# Mutating an antibody Fv against a Chryseobacterium inhibitor I9 domain protein

The target was an inhibitor I9 domain-containing protein from Chryseobacterium, possibly a single domain of the full protein. Its site combined one side of a helix, several strands and an adjoining loop.

Target sequence: MKTYIAVLKKDIDIENLEKELKKKNIKPAAHYTSIGVVKLESEKPVYQKDFEEYFISVEEDKNIKIE

Starting Fv: VH: EVQLVESGGGLVQPGGSLRLSCAASGFTLSDGPMNWVRQAPGKGLEWVGEIILFLGTITTHYAESVKGRFTISRDDSKNSLYLQMNSLKTEDTAVYYCARIIEGTDPSGKFIHYVDPWGQGTTVTVSS VL: DIVMTQTPLSLSVTPGQPASISCKSSQSLNGLRGAKLLNWVLQKPGQSPQRLIYEASNRASGVPDRFSGSGSGTDFTLKISRVEAEDVGVYYCMQLLGGLTFGQGTKLEIK

Predicted complex (target, then binder):
Amino acid sequence: MKTYIAVLKKDIDIENLEKELKKKNIKPAAHYTSIGVVKLESEKPVYQKDFEEYFISVEEDKNIKIE
Amino acid sequence: EVQLVESGGGLVQPGGSLRLSCAASGFTLSDGPMNWVRQAPGKGLEWVGEIILFLGTITTHYAESVKGRFTISRDDSKNSLYLQMNSLKTEDTAVYYCARIIEGTDPSGKFIHYVDPWGQGTTVTVSS
Amino acid sequence: DIVMTQTPLSLSVTPGQPASISCKSSQSLNGLRGAKLLNWVLQKPGQSPQRLIYEASNRASGVPDRFSGSGSGTDFTLKISRVEAEDVGVYYCMQLLGGLTFGQGTKLEIK
Repeated sequence: MKTYIAVLKKDIDIENLEKELKKKNIKPAAHYTSIGVVKLESEKPVYQKDFEEYFISVEEDKNIKIE
Repeated sequence: EVQLVESGGGLVQPGGSLRLSCAASGFTLSDGPMNWVRQAPGKGLEWVGEIILFLGTITTHYAESVKGRFTISRDDSKNSLYLQMNSLKTEDTAVYYCARIIEGTDPSGKFIHYVDPWGQGTTVTVSS
Repeated sequence: DIVMTQTPLSLSVTPGQPASISCKSSQSLNGLRGAKLLNWVLQKPGQSPQRLIYEASNRASGVPDRFSGSGSGTDFTLKISRVEAEDVGVYYCMQLLGGLTFGQGTKLEIK
């Protein structure tokens, strides 16, 4: 299980995003609405290209790799 | 007791500058959003801007009406936020509040978002 | 920017009678994992804003059960089942999905 940080695009359909995440067994763990960021939990890698309609970027959250 | 106390308001001429402070007590400033909200006399609430520390990075966002003139900063050693206001206009006359947004999860796993606390406010008057 | 529209902008209510305030957003405030990114705040005369309802329907601590919130998506309602004198003030809906934006406020007065 790994954690990913996804930056959301503006004005996305959040309900559809949740459906697409569920299809790939990706669990939203937090939503920081002020900065448009979602924490995701997944056993498999999360790729931005699979969520181009929703995400600007996706990066693995490695607890010791802040900046 | 969780509190936010604003200070630094006063009378200033158009084109002038002021720096507001917001001191937090009962909690340590966290990775959560902190906000400035203002209220002109007899008017409603208007968002001014926010500051967020997330994964070691500070991010700020501003309302269009203040962008380029106002700057939000924080000093964690003093557990405080600041609003630097430059090029002040008469329409900036207001009571200024700071506020904390809580972003969390309830026991059932539902995401929850709310504002707590609100500060007591500090008054800025921009007048000749 | 998400625009919040409140109606009515003022209410004058006889004590003991119900009151209802509508809030509409320019886009859905439904969030992930069942979140409803709408709060109601009350500003009593001469006071700072205080939280009243979060997640569209959850009463904040200390808020009487005569206050109830409902709605989802773009349409939200705050109801007071029996207005009391201490309920006087201005009620704001507020969205938290993208920045903070507020409705215009609804001033509640006693008749």

The structures described here, and every gain, loss or neutral result, were computational estimates rather than measurements. Each mutant was built on and compared with the reference, meaning the best design up to that point. Antibody residues are labelled heavy or light and numbered sequentially along each chain, and residues without a chain label belong to the target.

## Heavy CDR2 and the acidic edge

Heavy Leu55Arg was predicted to bind better than the starting Fv. The leucine had rested against Ile5 on a target strand, whereas the arginine formed a salt bridge with Glu59. Elsewhere, heavy Glu103 gained a hydrogen bond to Thr33, and light Asn30 lost its packing against Glu15. A long, positive side chain probably suited this acidic edge of the site, and the mutant became the reference.

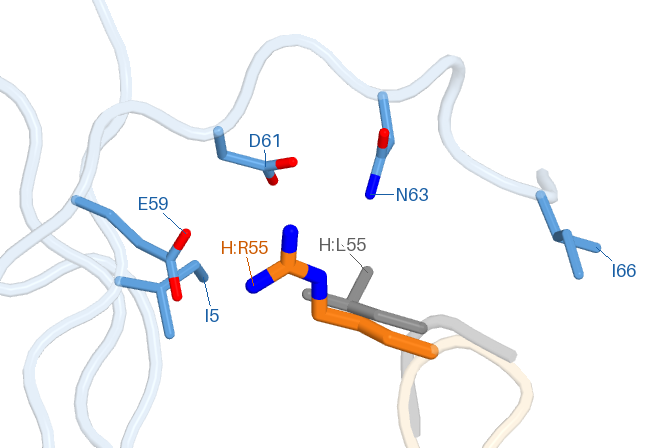
Heavy Leu55Arg, with the old side chain in gray, the new one in orange, and target residues including Ile5, Glu59 and Asp61 in blue. These views use one predicted model apiece and draw its polar contacts as dashes; a bond that most other predictions lack is treated as absent in the text.

## Light CDR1 between helix and strands

Light Arg33Ile ranked worse. The arginine had lain against Pro28 and hydrogen-bonded to that residue's backbone, while its own backbone bonded to Glu18. Isoleucine kept the packing but neither bond, and heavy Phe111 also lost its contact with Pro28. Nonpolar contact alone apparently could not replace the polar links, so the arginine stayed.

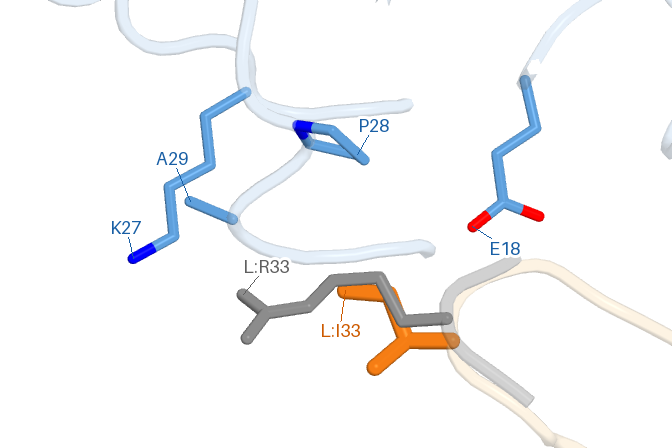
Light Arg33Ile beside target Glu18, Lys27, Pro28 and Ala29.

Light Gly31Lys was computed to be strongly unfavorable and was dropped. The glycine had only grazed Ile14 and Glu18 on the helix. The mutant complex could not be modelled reliably, which left no new contacts to interpret. Lack of room for a side chain was one possible cause.

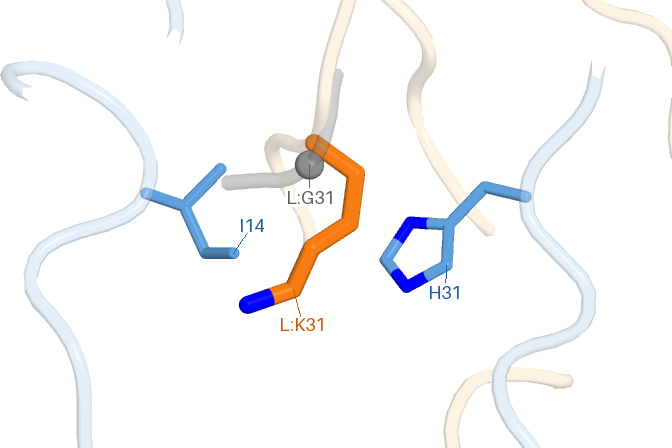
Light Gly31Lys with target Ile14 and His31.

With light Leu32Ile, computed binding went down. The leucine sat between Ile14 and Glu18 of the helix and His31 and Val38 of the strands. Isoleucine retained these neighbors and added Pro28, so lost contacts did not explain the result. Branching next to the backbone may have made for a poorer fit, and the mutation was not kept.

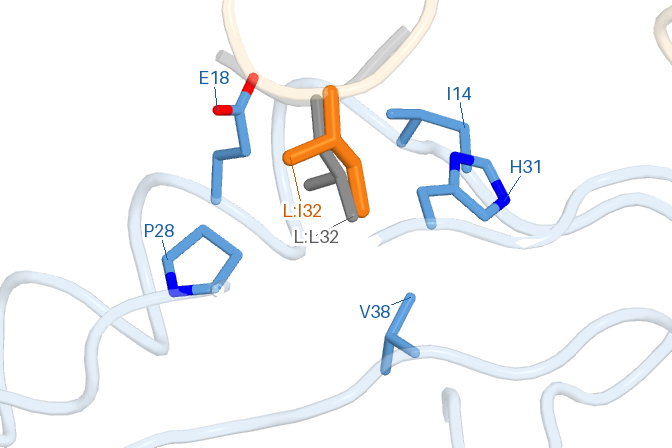
Light Leu32Ile among target Ile14, Glu18, Pro28, His31 and Val38.

Light Leu32Phe ranked far better. The ring preserved all of the leucine's contacts and extended to Leu17 and Pro28, while light Asn30 regained its packing against Glu15. A broad, flat side chain seemed to fill the largely hydrophobic space between helix and strands more completely. This mutation joined heavy Leu55Arg in the reference.

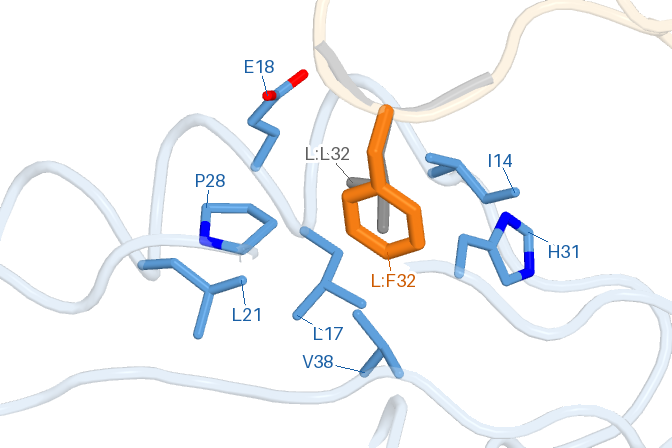
Light Leu32Phe surrounded by target Ile14, Leu17, Glu18, Leu21, Pro28, His31 and Val38.

## Heavy CDR2 and the target loop

Heavy Gly56Asn left computed binding about where it was. Neither the glycine nor the asparagine made a lasting contact with the target, so the added amide presumably had nothing to engage. The reference kept its glycine.

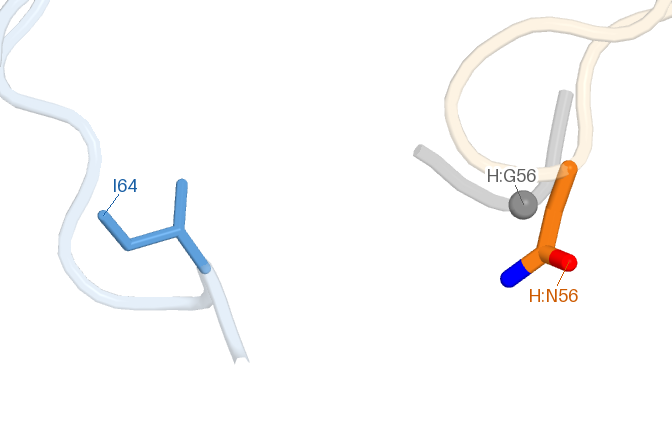
Heavy Gly56Asn shown with target Ile64.

Heavy Ile52Val ranked roughly level with the reference. Isoleucine had covered Ser34 and Ile35 in the target loop, and the shorter valine reached only Ile35. The contact with Ser34 thus appeared to contribute little from this position. With nothing gained, the isoleucine was retained.

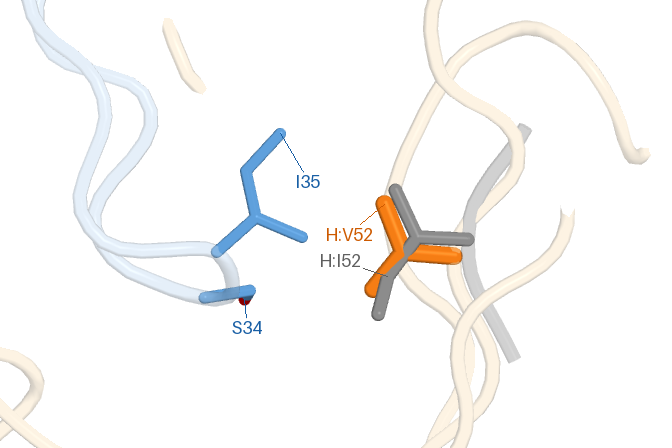
Heavy Ile52Val next to target Ser34 and Ile35.

## Light CDR1 near Glu18 and Pro28

Light Arg33Leu was predicted to bind far worse and was set aside. The bond from its backbone to Glu18 survived, but the packing against Pro28 and the hydrogen bond to the proline's backbone both disappeared. Leucine is shorter than arginine and has no side-chain donor to offer a carbonyl, which probably accounted for the loss.

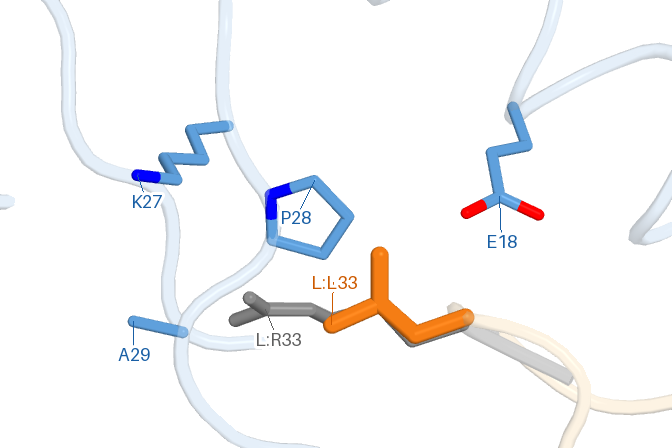
Light Arg33Leu with target Glu18, Lys27, Pro28 and Ala29.

Computed binding also fell sharply with light Arg33Gly. Again only the backbone bond to Glu18 remained, and light Asn30 no longer packed against Glu15. Isoleucine, leucine and glycine each removed a positive charge that had been close to the target's Lys27, yet all ranked worse. The arginine's hold on Pro28 seemed to outweigh any repulsion, and it remained in the reference.

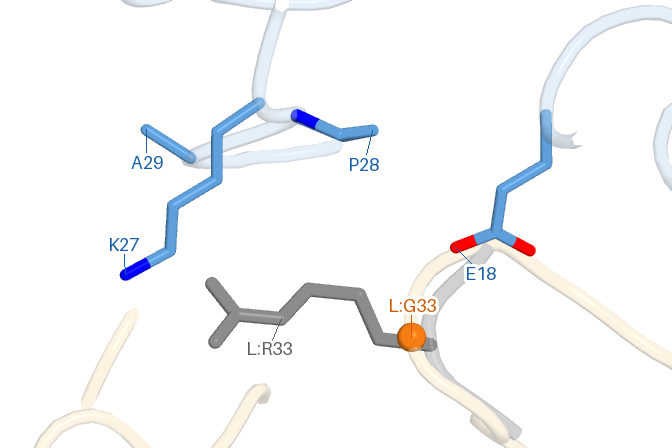
Light Arg33Gly near target Glu18, Lys27, Pro28 and Ala29.

## Heavy-chain aromatics on the strands

Heavy Phe54Trp was computed to be highly unfavorable. In the reference, the phenylalanine lay on a hydrophobic patch formed by Tyr32, Ile35 and Val37. Tryptophan touched the same residues and Ile5 as well, so the contacts offered no explanation. The larger ring may have fitted only with strain, and it was not carried forward.

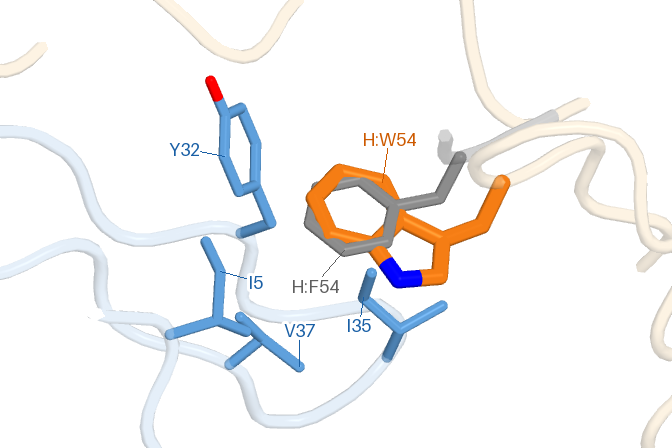
Heavy Phe54Trp against target Ile5, Tyr32, Ile35 and Val37.

Heavy Phe111Val, in CDR3, ranked worse. The ring had stretched along the strand from Pro28 through His31, whereas valine merely brushed Pro28, Ala29 and His31. Light Arg33 also lost its hydrogen bond to the Pro28 backbone. Either the reduced packing or this indirect loss could have been responsible, and the reference was unchanged.

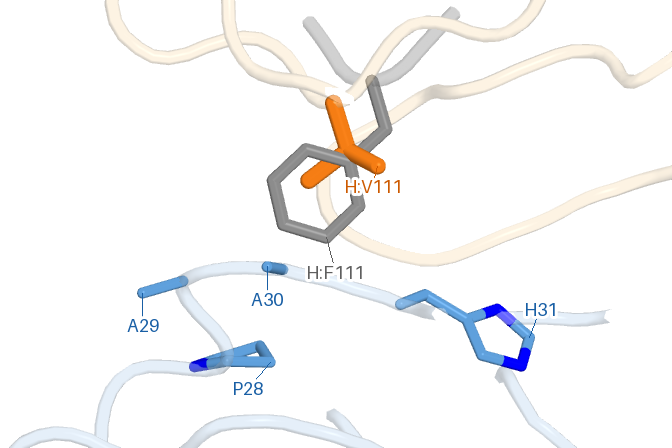
Heavy Phe111Val alongside target Pro28, Ala29, Ala30 and His31.

## Light CDR1 near Ile14 and His31

Light Gly31Ile ranked far worse and was discarded. Where glycine had skimmed the helix, isoleucine packed against His31 and Thr33, and heavy Glu103 gained a hydrogen bond to Ser34. However, heavy Phe54 lost Tyr32, heavy Phe111 lost Pro28, and heavy Arg55 lost a salt bridge that it made with Asp61 in the reference. Such scattered changes suggested that accommodating a side chain here shifted the whole Fv on the target.

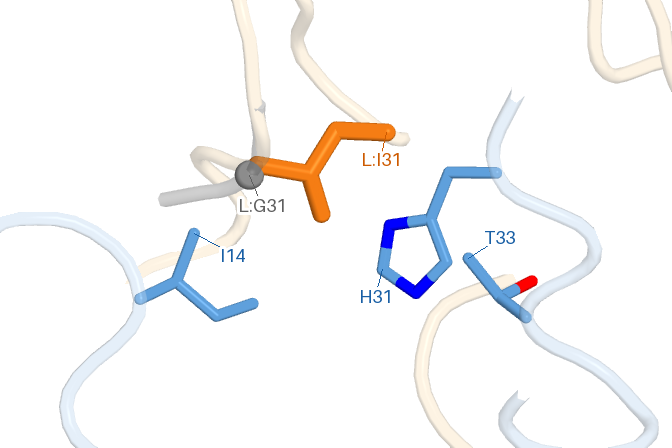
Light Gly31Ile with target Ile14, His31 and Thr33.

Light Phe32Met was predicted to bind much worse. Methionine still reached Ile14, Leu17, Glu18, Pro28 and Val38, but no longer His31. A slim, flexible chain probably could not reproduce the rigid ring's fit or its contact with the histidine, so phenylalanine stayed.

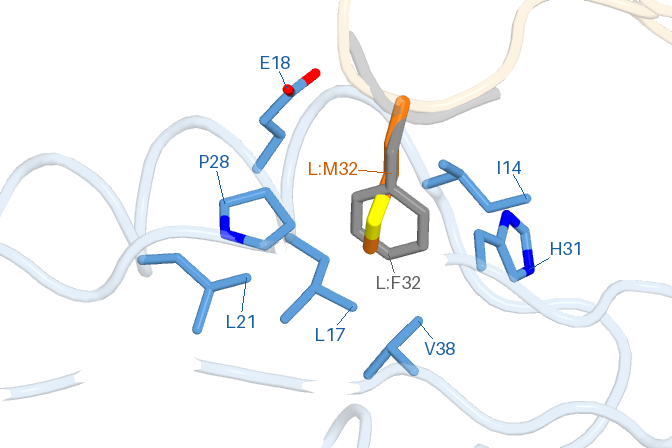
Light Phe32Met among target Ile14, Leu17, Glu18, Pro28, His31 and Val38.

## The CDR3 loops along Pro28 to Ser34

Computed binding went down with heavy His113Ser. The histidine had hydrogen-bonded to the backbone of the target's His31 and leaned on Thr33, while serine made no persistent contact. Although serine can form hydrogen bonds, it was presumably too short to span the gap. The histidine was kept.

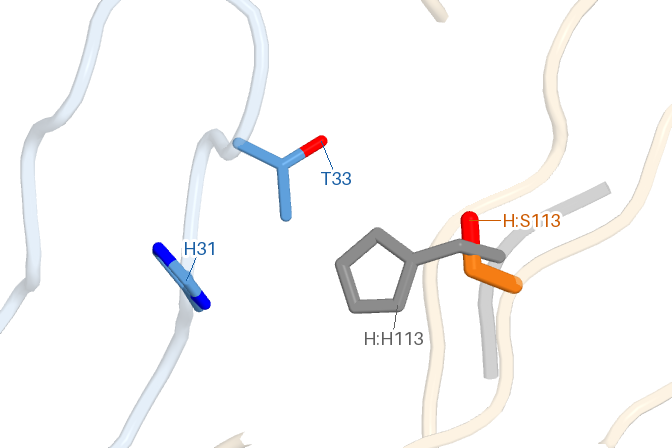
Heavy His113Ser opposite target His31 and Thr33.

Light Leu97Gln was computed to be unfavorable and was not adopted. Leucine had made glancing contact with Ile14, His31 and Thr33, of which glutamine kept only the last. The salt bridge between heavy Arg55 and Glu59 was also lost. The sparse local contacts explained little, although a polar amide may have been costly in a partly enclosed position.

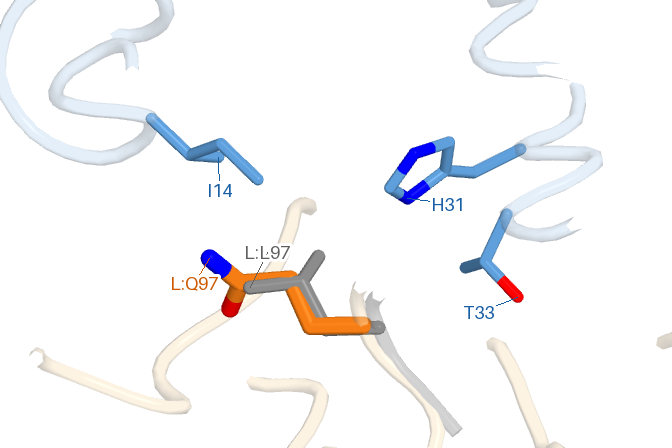
Light Leu97Gln near target Ile14, His31 and Thr33.

Heavy Ile101Arg ranked better and entered the reference. The isoleucine had scarcely reached Ser34, but arginine packed against it and hydrogen-bonded to Thr33. Heavy Glu103 also gained a hydrogen bond to Ser34. The small hydroxyl-bearing residues of this loop were probably better served by a long hydrogen-bond donor than by a shorter hydrocarbon.

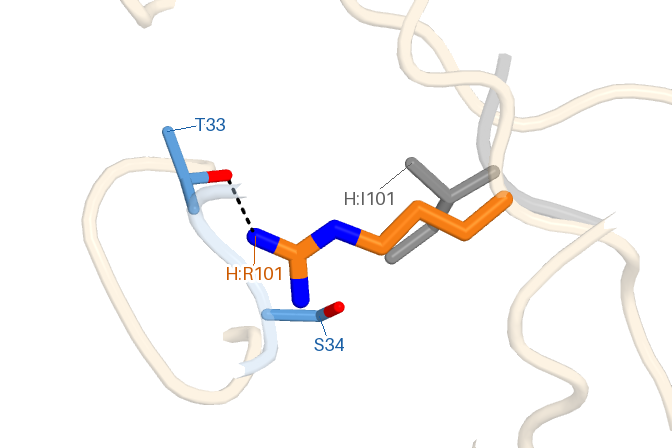
Heavy Ile101Arg beside target Thr33 and Ser34.

Heavy Phe111Thr was computed to be about neutral, and the reference kept phenylalanine. Threonine gave up the packing from Pro28 through His31 for a faint contact with Ala29, while light Arg33 gained a hydrogen bond to the Ala29 backbone. That bond may have compensated, since the similarly sized valine had cost light Arg33 a bond and ranked worse. The valine mutant lacked heavy Arg101, however, so the comparison was indirect.

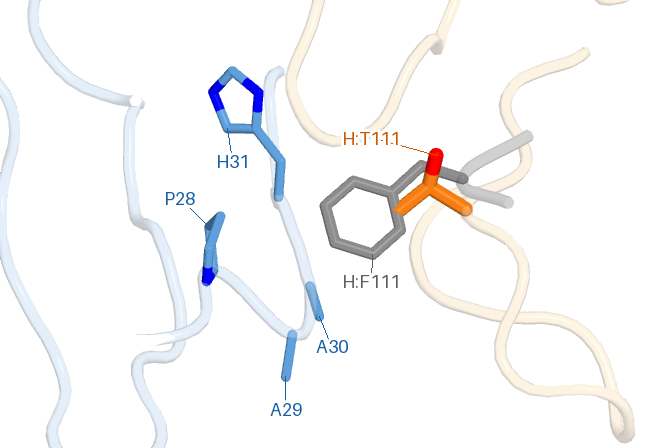
Heavy Phe111Thr alongside target Pro28, Ala29, Ala30 and His31.

## The interface as a whole

The best design combined heavy Leu55Arg/Ile101Arg with light Leu32Phe. It ranked far better than the starting Fv, and its interface was predicted with confidence.

Final Fv: VH: EVQLVESGGGLVQPGGSLRLSCAASGFTLSDGPMNWVRQAPGKGLEWVGEIILFRGTITTHYAESVKGRFTISRDDSKNSLYLQMNSLKTEDTAVYYCARRIEGTDPSGKFIHYVDPWGQGTTVTVSS VL: DIVMTQTPLSLSVTPGQPASISCKSSQSLNGFRGAKLLNWVLQKPGQSPQRLIYEASNRASGVPDRFSGSGSGTDFTLKISRVEAEDVGVYYCMQLLGGLTFGQGTKLEIK

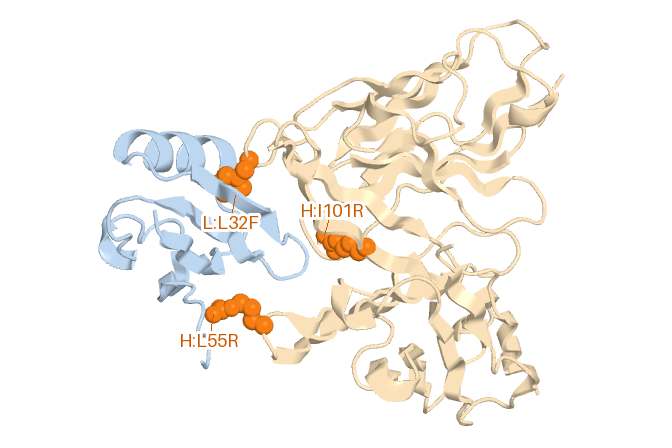
The final complex, with the target in pale blue, the Fv in pale orange and the side chains that differ from the start as orange spheres.

Between the target's helix and strands, the predictions favored phenylalanine at light 32 over leucine, isoleucine or methionine. They favored flanking it with glycine at light 31, where bulky side chains fared very poorly, and arginine at light 33 to reach the Pro28 backbone. Around His31, Thr33 and Ser34, they favored polar side chains long enough to form hydrogen bonds, namely heavy Arg101 and heavy His113, accompanied by heavy Glu103, which was never varied. In heavy CDR2, they favored phenylalanine at position 54 on the hydrophobic patch and arginine at position 55, which in the final model paired with Glu59 and Asp61 while lying against Ile5.

Valine at heavy 52, asparagine at heavy 56 and threonine at heavy 111 were tolerated without computed benefit. The changes to avoid, according to the predictions, were adding bulk at light 31, removing the ring at light 32 or the arginine at light 33, putting glutamine at light 97, enlarging heavy 54 to tryptophan, placing valine at heavy 111 and shortening heavy 113 to serine.